The target was 5,10-methylenetetrahydrofolate reductase from Chelatococcus, an enzyme of folate metabolism; the chain modelled may be only one of its domains. The binder was an antibody Fv, one heavy and one light variable domain. All structures and outcomes below were computed by modelling and scoring the interface, not measured in an assay, and whether any of these designs really binds is unknown. Residues are numbered sequentially along each chain.

Target sequence: MPRKITIYHRSGATAELYTIDAREAVVGHPGEWSFQPFPAEKKQELAPEAKAGDEAAAGDKPRFVAVHRGKGSYSVMDGDKEVVEKLTKEEAEKKAAELNAAG

Starting design, heavy then light: VH: QVQLQQSGAELVKPGASVKLSCTPSGFTIATAEIQWVKQRPEQGLEWIGRIYALPGVIKYDPKFQGKATITADTSSNTAYLQLSSLTSEDTAVYYCASDLSKAGSDEYEDYWGQGTTVTVSS VL: DIEMTQSPSSLGVSVGEKVTMSCKSSQNLFYEEENEDLLAWYQQKPGQSPKLLIYWASTRDSGVPDRFTGTGSGTDFTLTISSVKAEDLAVYYCQQHNSRVYTFGAGTKLELK

Co-folded model of the target and the binder:
Amino acid sequence: MPRKITIYHRSGATAELYTIDAREAVVGHPGEWSFQPFPAEKKQELAPEAKAGDEAAAGDKPRFVAVHRGKGSYSVMDGDKEVVEKLTKEEAEKKAAELNAAG
Amino acid sequence: QVQLQQSGAELVKPGASVKLSCTPSGFTIATAEIQWVKQRPEQGLEWIGRIYALPGVIKYDPKFQGKATITADTSSNTAYLQLSSLTSEDTAVYYCASDLSKAGSDEYEDYWGQGTTVTVSS
Amino acid sequence: DIEMTQSPSSLGVSVGEKVTMSCKSSQNLFYEEENEDLLAWYQQKPGQSPKLLIYWASTRDSGVPDRFTGTGSGTDFTLTISSVKAEDLAVYYCQQHNSRVYTFGAGTKLELK
Repeated sequence: MPRKITIYHRSGATAELYTIDAREAVVGHPGEWSFQPFPAEKKQELAPEAKAGDEAAAGDKPRFVAVHRGKGSYSVMDGDKEVVEKLTKEEAEKKAAELNAAG
Repeated sequence: QVQLQQSGAELVKPGASVKLSCTPSGFTIATAEIQWVKQRPEQGLEWIGRIYALPGVIKYDPKFQGKATITADTSSNTAYLQLSSLTSEDTAVYYCASDLSKAGSDEYEDYWGQGTTVTVSS
Repeated sequence: DIEMTQSPSSLGVSVGEKVTMSCKSSQNLFYEEENEDLLAWYQQKPGQSPKLLIYWASTRDSGVPDRFTGTGSGTDFTLTISSVKAEDLAVYYCQQHNSRVYTFGAGTKLELK
């Protein structure tokens, strides 16, 4: 079994999922779930919505993601591979967006 | 003190549906993953699917797509497995299981319910 | 889908003997992000629920005796019981977590003879 990580809802709620499932949840629900806490002014009430099957549409996820490495340093990840490193947060997020747009 | 309490045995007719329950004590389903596992008489374990009640993510083994429906109700702290269009092949023990490890832990806390026997007979 | 193949399907052994059983996956179970092989071993005694023995291919769960040893990596894994006890009568299952569908092997039944 993989380790669990914490993901954050825009409402301020948290969840703990196996890492592979957390990545799917964040990638599949951009702007709603994140690997980092949301700014406090954007909180929304979390509703429980556990329903029948969200079958994997495995090919629809954003490919490139900015990940914090500590001390304000960020990397751009392609799944489990680090494609760009030692960026500021703004640089990493912009680079990930550019790479996702290129296709 | 941590337990997964499952509902009682079911005797059902072919073509019917049945809904099995799994109720944790000592933790909430909102903080855990709940898995469902099937075991036919004298057969191996088959993974059916799992649910995270939060963030509401569900996955099934393709073999059980359309047969099994996994849900959770955080207000009653209960996960459910519904089986539809029952046949003799659905006669089995059904387990729920959960890992209560915390984020970042290197140790797992694996818990299994006692199982629910479903018997489909004409 | 990752297929899990266990062998043998059953084993007869005497108390005190060494037992080795195999689990093979159709795909590599190494998860680079965590640097671990996502393979677990479960024990199921007659009339009981399964119990976790080993995770990450080789890490014993809490309270599991040291006579149980998991080895292997990638696609080939082994559970060894160094000196079998009567209480070890069970079916042993491997399970992978390297995909979102957590596939079990068919099991290896351990019988005392």

In the starting model, the antibody sat over the target's N-terminal loop (Met1 to Arg3), the strand starting at Lys4, a second strand from Ala15 to Tyr18, and the helix that follows, with Trp33 at one edge. The heavy chain covered the strands. Its Tyr52 packed on target Leu17 and Asp21, its Arg50 formed a salt bridge with Asp21, its Pro55 rested on Leu17 and Trp33, and its third CDR loop ran along Lys4, with Asp99 hydrogen-bonded to Tyr18. The light chain held the N-terminus: its Glu34 and Glu36 paired with target Arg3, while Leu38 and His97 touched Pro2 and Met1. Its Arg100 reached across to Glu24 on the helix.

## Heavy p.Glu33Leu

The first mutant carried one replacement in the first heavy CDR, p.Glu33Leu. It was predicted to bind better than the starting design, and so became the parent sequence. Glu33 had made only marginal contact with target Tyr18, whereas Leu33 packed against it. A likely reason is that a nonpolar side chain suits the face of an aromatic ring better than a charged one does. Around it, heavy Arg50 gained a salt bridge with Glu24 and light Arg100 packed on Ile20, while light Tyr31 lost its contact with Pro2.

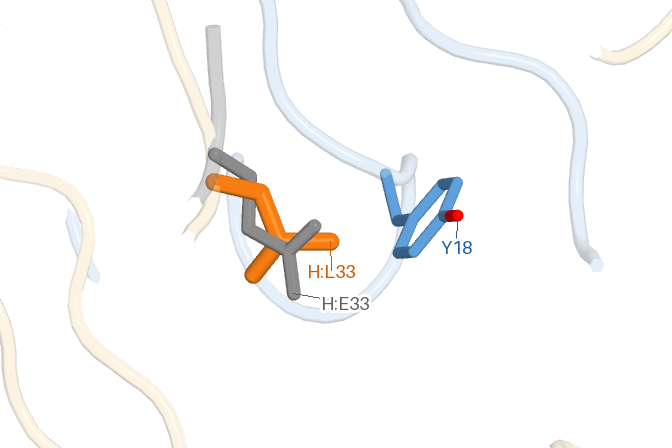
Heavy p.Glu33Leu beside target Tyr18, with the old side chain in gray, the new one in orange and the target in blue. Only one of the repeated predictions is pictured each time, with dashes for its possible hydrogen bonds; the text follows the consensus of the predictions, so the two can differ.

## Heavy p.Pro55Glu

Next came p.Pro55Glu, in the second heavy CDR. This replacement was predicted to destabilize the complex, and the parent sequence kept its proline. Contact was not what went missing: Pro55 had packed on Leu17 and Trp33, and Glu55 touched both of them and Ala15 as well. The drop may reflect the cost of placing a negative charge among mostly nonpolar neighbors. Light Arg100 also lost its packing on Ile20.

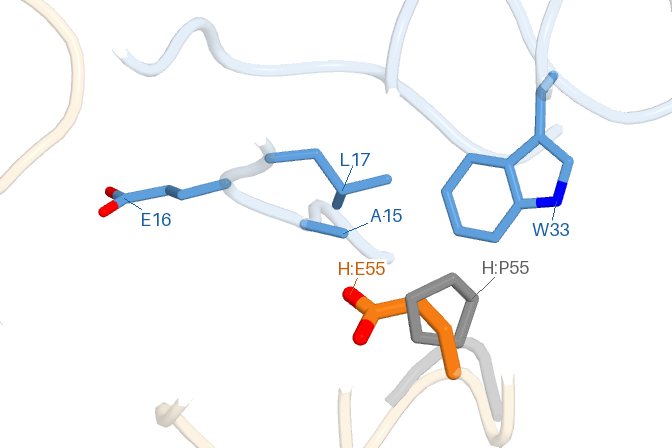
Heavy p.Pro55Glu, with target Ala15, Glu16, Leu17 and Trp33 drawn.

## Heavy p.Gly56Asp + p.Asp99Phe

This mutant paired p.Gly56Asp in the second heavy CDR with p.Asp99Phe in the third. It was predicted to bind far worse, and neither replacement was kept. The model did not settle on a reliable placement for the complex, so no new contacts can be read. In the parent sequence, Gly56 had only grazed target Ala50. Asp99 did much more: its side chain hydrogen-bonded to Tyr18 and packed on it, and its backbone hydrogen-bonded to Lys4. Phenylalanine has no polar group in its side chain to replace the bond to Tyr18, which may explain part of the loss, but the two changes were not separated.

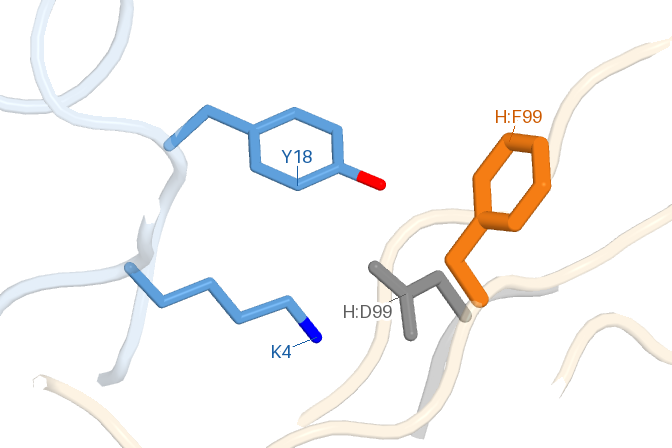
Heavy p.Asp99Phe, laid onto the parent's pose, with target Lys4 and Tyr18 drawn.

## Heavy p.Asp99Leu + light p.Glu33Trp

Heavy Asp99 was changed again, this time to leucine, together with p.Glu33Trp in the first light CDR. The complex was predicted to be strongly destabilized, and the parent sequence stood unchanged. Once more the modelled placement was too uncertain to interpret. Two polar interactions of the parent were at stake: the hydrogen bond from heavy Asp99 to Tyr18, and a salt bridge from light Glu33 to Arg23 on the target helix. Neither leucine nor tryptophan carries the negative charge it replaced, a plausible source of trouble, though the share owed to each is unknown.

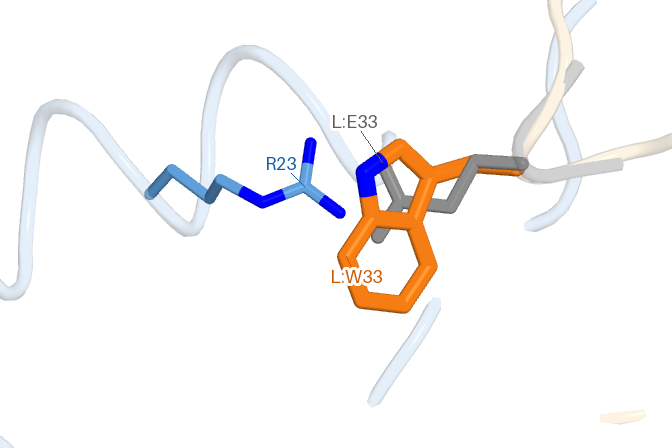
Light p.Glu33Trp, laid onto the parent's pose, with target Arg23 drawn.

## Light p.His97Val

A single light-chain replacement followed, p.His97Val in the third CDR. The mutant was predicted to bind better and became the new parent sequence, now carrying heavy Leu33 and light Val97. Both the histidine and the valine packed on target Met1 and Pro2, so the list of neighbors did not change. The smaller, wholly nonpolar valine may simply suit those two nonpolar residues better. The gain came despite losses elsewhere. The modelled pose shifted, heavy Arg50 gave up its salt bridge with Glu24, and light Tyr102 gave up a hydrogen bond to Asp21.

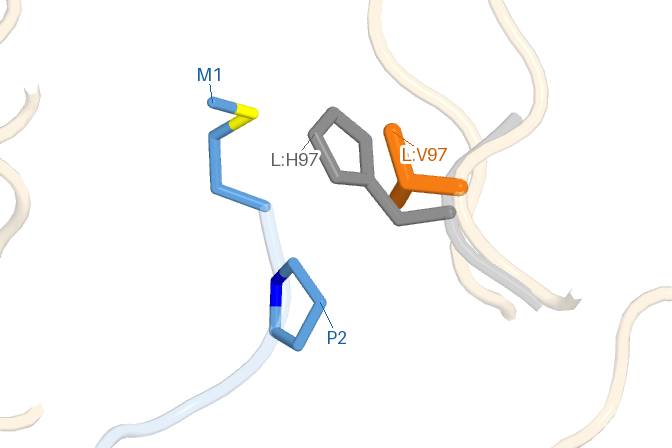
Light p.His97Val, with target Met1 and Pro2 drawn.

## Heavy p.Leu33His + light p.Glu34Asp

This mutant combined p.Leu33His in the first heavy CDR with p.Glu34Asp in the first light CDR. Weaker binding was predicted, and neither replacement was carried forward. His33 still packed on target Tyr18, as Leu33 had. On the light chain, Asp34 kept the packing on Arg3 and the hydrogen bond to its backbone, but the salt bridge with Arg3 was no longer seen. The more polar histidine or the shorter acid could each have contributed; this mutant cannot tell them apart.

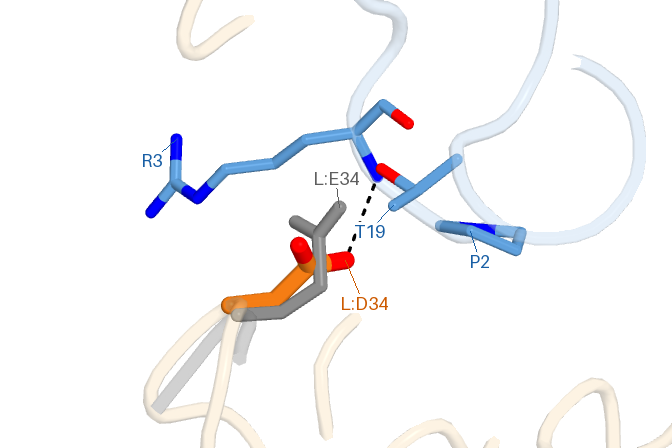
Light p.Glu34Asp, with target Pro2, Arg3 and Thr19 drawn.

## Heavy p.Arg50Tyr + p.Tyr52Ile

Two neighbors in the second heavy CDR changed together, p.Arg50Tyr and p.Tyr52Ile. The result was predicted to bind far worse, so both original residues stayed. Arg50 had formed a salt bridge with target Asp21; Tyr50 offered a hydrogen bond and packing there instead. Tyr52 had packed on Leu17 and Asp21 and hydrogen-bonded to Asp21 and to the backbone of Tyr18, whereas Ile52 kept only the packing on Leu17. The pair thus gave up a charge match and several polar contacts, which probably outweighed new light-chain contacts with target Gly70 and Lys71. Which replacement cost more was not resolved.

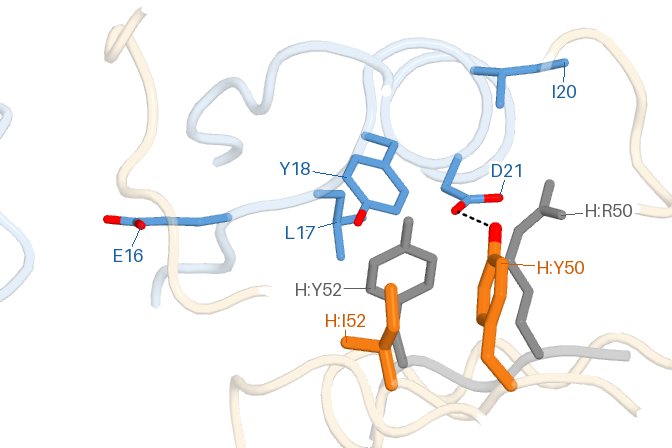
Heavy p.Arg50Tyr and p.Tyr52Ile, with target Glu16, Leu17, Tyr18, Ile20 and Asp21 drawn.

## Heavy p.Leu33Tyr + p.Gly56Leu

Position 33 of the heavy chain was revisited with p.Leu33Tyr, alongside p.Gly56Leu. Better binding was predicted, and both replacements entered the parent sequence. Leu33 had packed on Tyr18 alone. Tyr33 packed on Lys4, Leu17, Tyr18 and Asp21, and its side chain hydrogen-bonded to Asp21 and to the backbone of Tyr18. Neither Gly56 nor Leu56 held a steady contact with the target. Tyrosine's mix of aromatic ring and hydroxyl may suit a patch that is part nonpolar and part polar, although Leu56 was never tested apart. Tyr52 adjusted as well, trading its hydrogen bonds to Asp21 and the Tyr18 backbone for one to the backbone of Glu16.

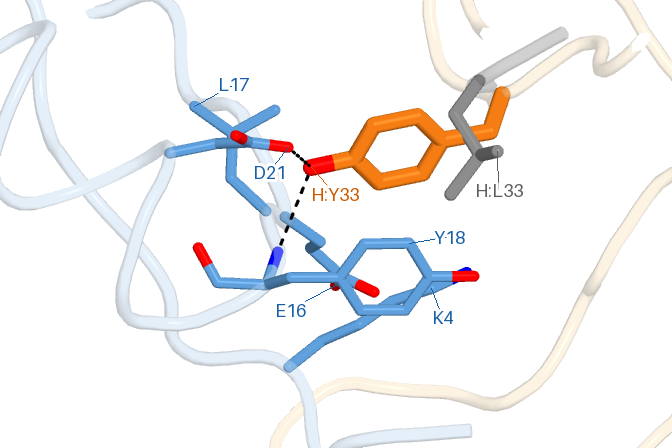
Heavy p.Leu33Tyr, with target Lys4, Glu16, Leu17, Tyr18 and Asp21 drawn.

## Heavy p.Glu107Thr + light p.Glu34Asp

Here p.Glu107Thr in the third heavy CDR was joined to light p.Glu34Asp. Predicted binding was about the same, and the parent sequence was retained. Heavy residue 107 had no steady target contact before or after. Asp34 again lacked the salt bridge with Arg3 but kept its hydrogen bonds and packing there, and added a hydrogen bond to Thr19. That exchange, with extra light-chain packing on Thr19 and Ile20, may have offset the loss of a backbone hydrogen bond between heavy Gly104 and Lys4.

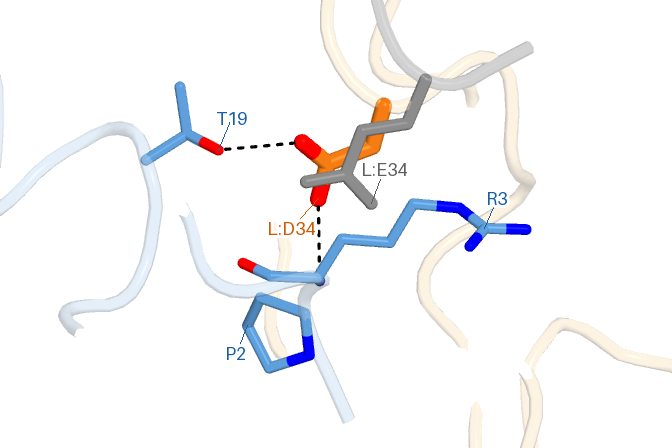
Light p.Glu34Asp in the mutant that also carried heavy p.Glu107Thr, with target Pro2, Arg3 and Thr19 drawn.

## Heavy p.Thr31Asn + light p.Arg100Lys

This mutant joined p.Thr31Asn in the first heavy CDR to p.Arg100Lys in the third light CDR. No real change in complex stability was predicted, and neither replacement was adopted. Heavy residue 31 stood clear of the target in both forms. Light Lys100 kept what Arg100 had, packing on Ile20 and a salt bridge with Glu24, as might be expected when one positive charge replaces another.

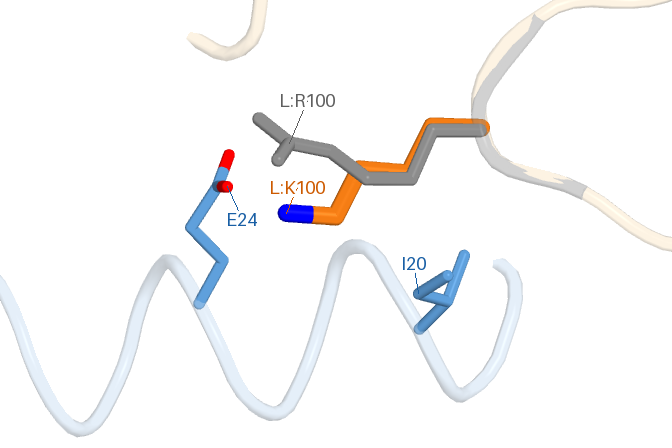
Light p.Arg100Lys in the mutant that also carried heavy p.Thr31Asn, with target Ile20 and Glu24 drawn.

## Heavy p.Tyr108Ser + light p.Tyr55Asn

Two tyrosines near the target's first residue were replaced, heavy p.Tyr108Ser and light p.Tyr55Asn. The mutant was predicted to bind about as well as the parent sequence, which did not change. Heavy Tyr108 had packed on Met1, and Ser108 lost that contact. Light Tyr55 had scarcely met Met1, while Asn55 packed on it and hydrogen-bonded to its backbone. One contact may have made up for the other, so the even result does not show that either replacement would be neutral alone.

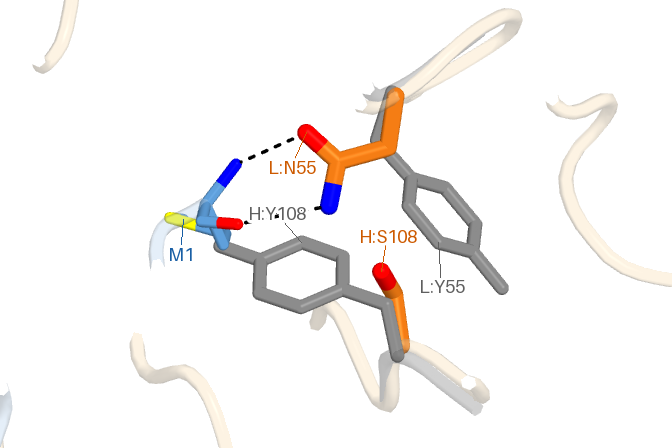
Heavy p.Tyr108Ser and light p.Tyr55Asn, with target Met1 drawn.

## Light p.Glu34Asp

Light p.Glu34Asp was then tried by itself. It was predicted to leave binding essentially unchanged, and Glu34 stayed in the parent sequence. Asp34 lost the salt bridge with Arg3, kept its other contacts there, and gained a hydrogen bond to Thr19. Elsewhere, heavy Asp99 gained a salt bridge with Lys4, while heavy Lys59 lost one with Asp21. Keeping the acid's polar character at this spot seems to have been enough, even with a shorter side chain.

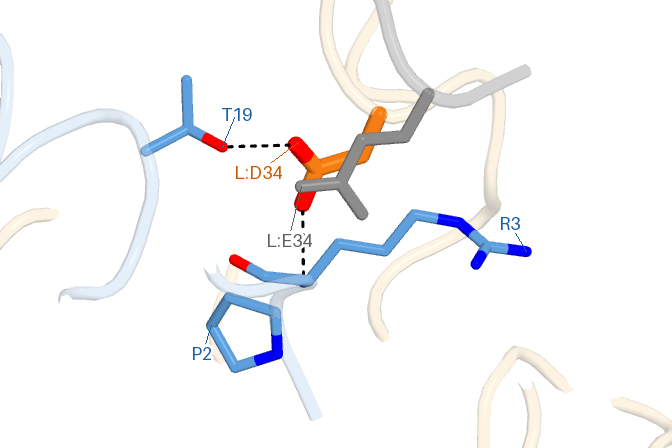
Light p.Glu34Asp as a single replacement, with target Pro2, Arg3 and Thr19 drawn.

## Heavy p.Ser101Gly + light p.Leu38Thr

The next mutant carried heavy p.Ser101Gly and light p.Leu38Thr. Its predicted binding matched that of the parent sequence, which was kept. Gly101 preserved the hydrogen bond to Lys4, as expected for a bond made by the antibody's backbone rather than by the serine side chain. Thr38 lost Leu38's packing on Pro2. The heavy Gly104 bond to Lys4 and the light Arg100 salt bridge with Glu24 also disappeared, and the contacts do not explain why these losses cost so little.

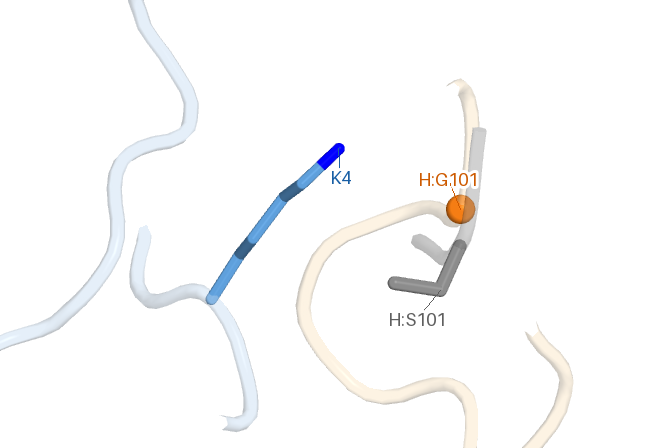
Heavy p.Ser101Gly, with target Lys4 drawn.

## Light p.Arg100Lys

Light p.Arg100Lys returned without a partner. The complex was predicted to be about as stable as before, and the parent sequence kept its arginine. Lys100 still packed on Ile20, but this time its salt bridge with Glu24 was absent from the model, as was the one between heavy Lys59 and Asp21. At the exposed end of a flexible side chain, such a charge pair may contribute little.

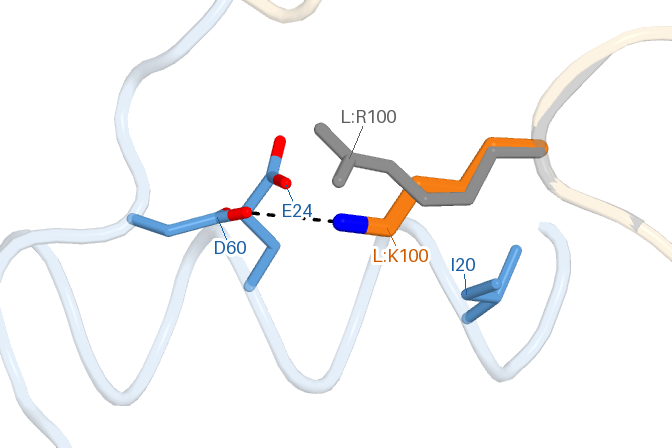
Light p.Arg100Lys as a single replacement, with target Ile20 and Glu24 drawn.

## Heavy p.Tyr33Gly + light p.Tyr31Phe

Heavy p.Tyr33Gly was combined with p.Tyr31Phe in the first light CDR. This mutant was predicted to bind far worse, and the parent sequence was left as it was. Gly33 kept none of Tyr33's packing on Lys4, Leu17, Tyr18 and Asp21, and neither of its hydrogen bonds. Light Tyr31 had hydrogen-bonded to Arg23, and Phe31 made no steady contact. The pose shifted, and heavy Tyr52 moved from Ala15 and Glu16 back toward Asp21 and the Tyr18 backbone. Glycine has no side chain with which to fill the space, the likeliest reason for the fall.

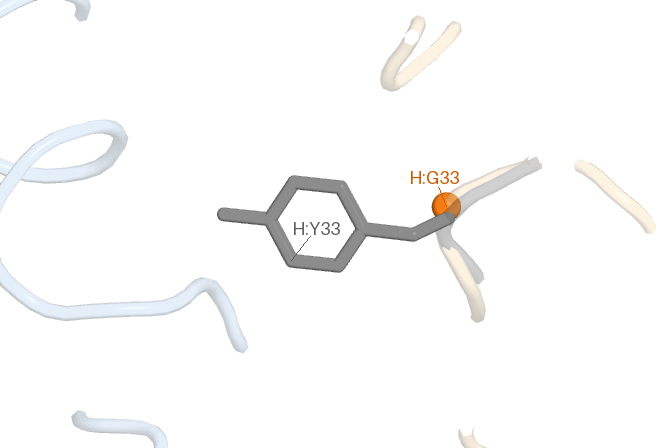
Heavy p.Tyr33Gly, where no target residue lies close enough to be drawn.

## Light p.Tyr31Phe

Finally, light p.Tyr31Phe was tested alone. Little or no change in binding was predicted, and it was not carried forward. Phe31 lost the hydrogen bond to Arg23 but packed on Thr19, which may have balanced the account. Because this replacement did little by itself, the severe loss in the preceding mutant is best assigned to heavy Gly33, or to the two changes acting together.

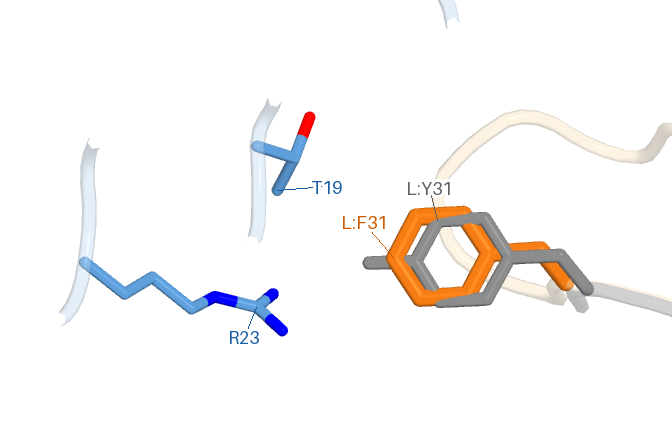
Light p.Tyr31Phe, with target Thr19 and Arg23 drawn.

## The final design and what this target wants

The best design was the mutant that introduced heavy Tyr33 and Leu56, built on light Val97. It was predicted to bind far better than the starting design.

Final sequence, heavy then light: VH: QVQLQQSGAELVKPGASVKLSCTPSGFTIATAYIQWVKQRPEQGLEWIGRIYALPLVIKYDPKFQGKATITADTSSNTAYLQLSSLTSEDTAVYYCASDLSKAGSDEYEDYWGQGTTVTVSS VL: DIEMTQSPSSLGVSVGEKVTMSCKSSQNLFYEEENEDLLAWYQQKPGQSPKLLIYWASTRDSGVPDRFTGTGSGTDFTLTISSVKAEDLAVYYCQQVNSRVYTFGAGTKLELK

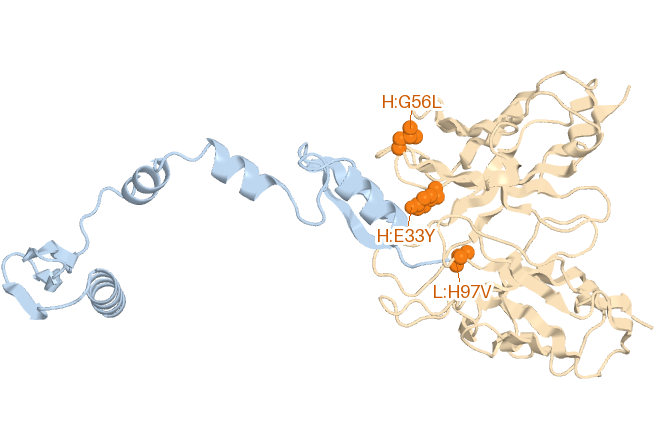
The whole final complex, with the target in pale blue, the binder in pale orange and the side chains that differ from the start as orange spheres.

The predictions favor a heavy chain that meets the target's two strands with an aromatic, partly polar surface. Position 33 matters most clearly. Leucine was predicted to beat glutamate, and tyrosine, arriving with Leu56, to beat leucine. Histidine did worse than leucine in a paired mutant, and glycine appears to have been costly.

At heavy 99, aspartate is the safe choice beside Tyr18 and Lys4; both mutants that put a nonpolar residue there fell sharply, though each carried a second change. Arg50 and Tyr52 are best kept as a pair facing Asp21 and the second strand, since only their joint loss was tested. Heavy 55 should stay nonpolar against Leu17 and Trp33, and glutamate is best avoided.

The light chain should offer a small nonpolar side chain at 97 for Met1 and Pro2, and an acid at 34 for Arg3, where glutamate and aspartate scored alike. Light Glu33 pairs with Arg23, and its replacement by tryptophan is a risk not yet separated from the change at heavy 99. Lysine or arginine serves at light 100, and tyrosine or phenylalanine at light 31. These tolerant positions leave room for other design needs, while heavy 33 and the residues around it deserve the most care.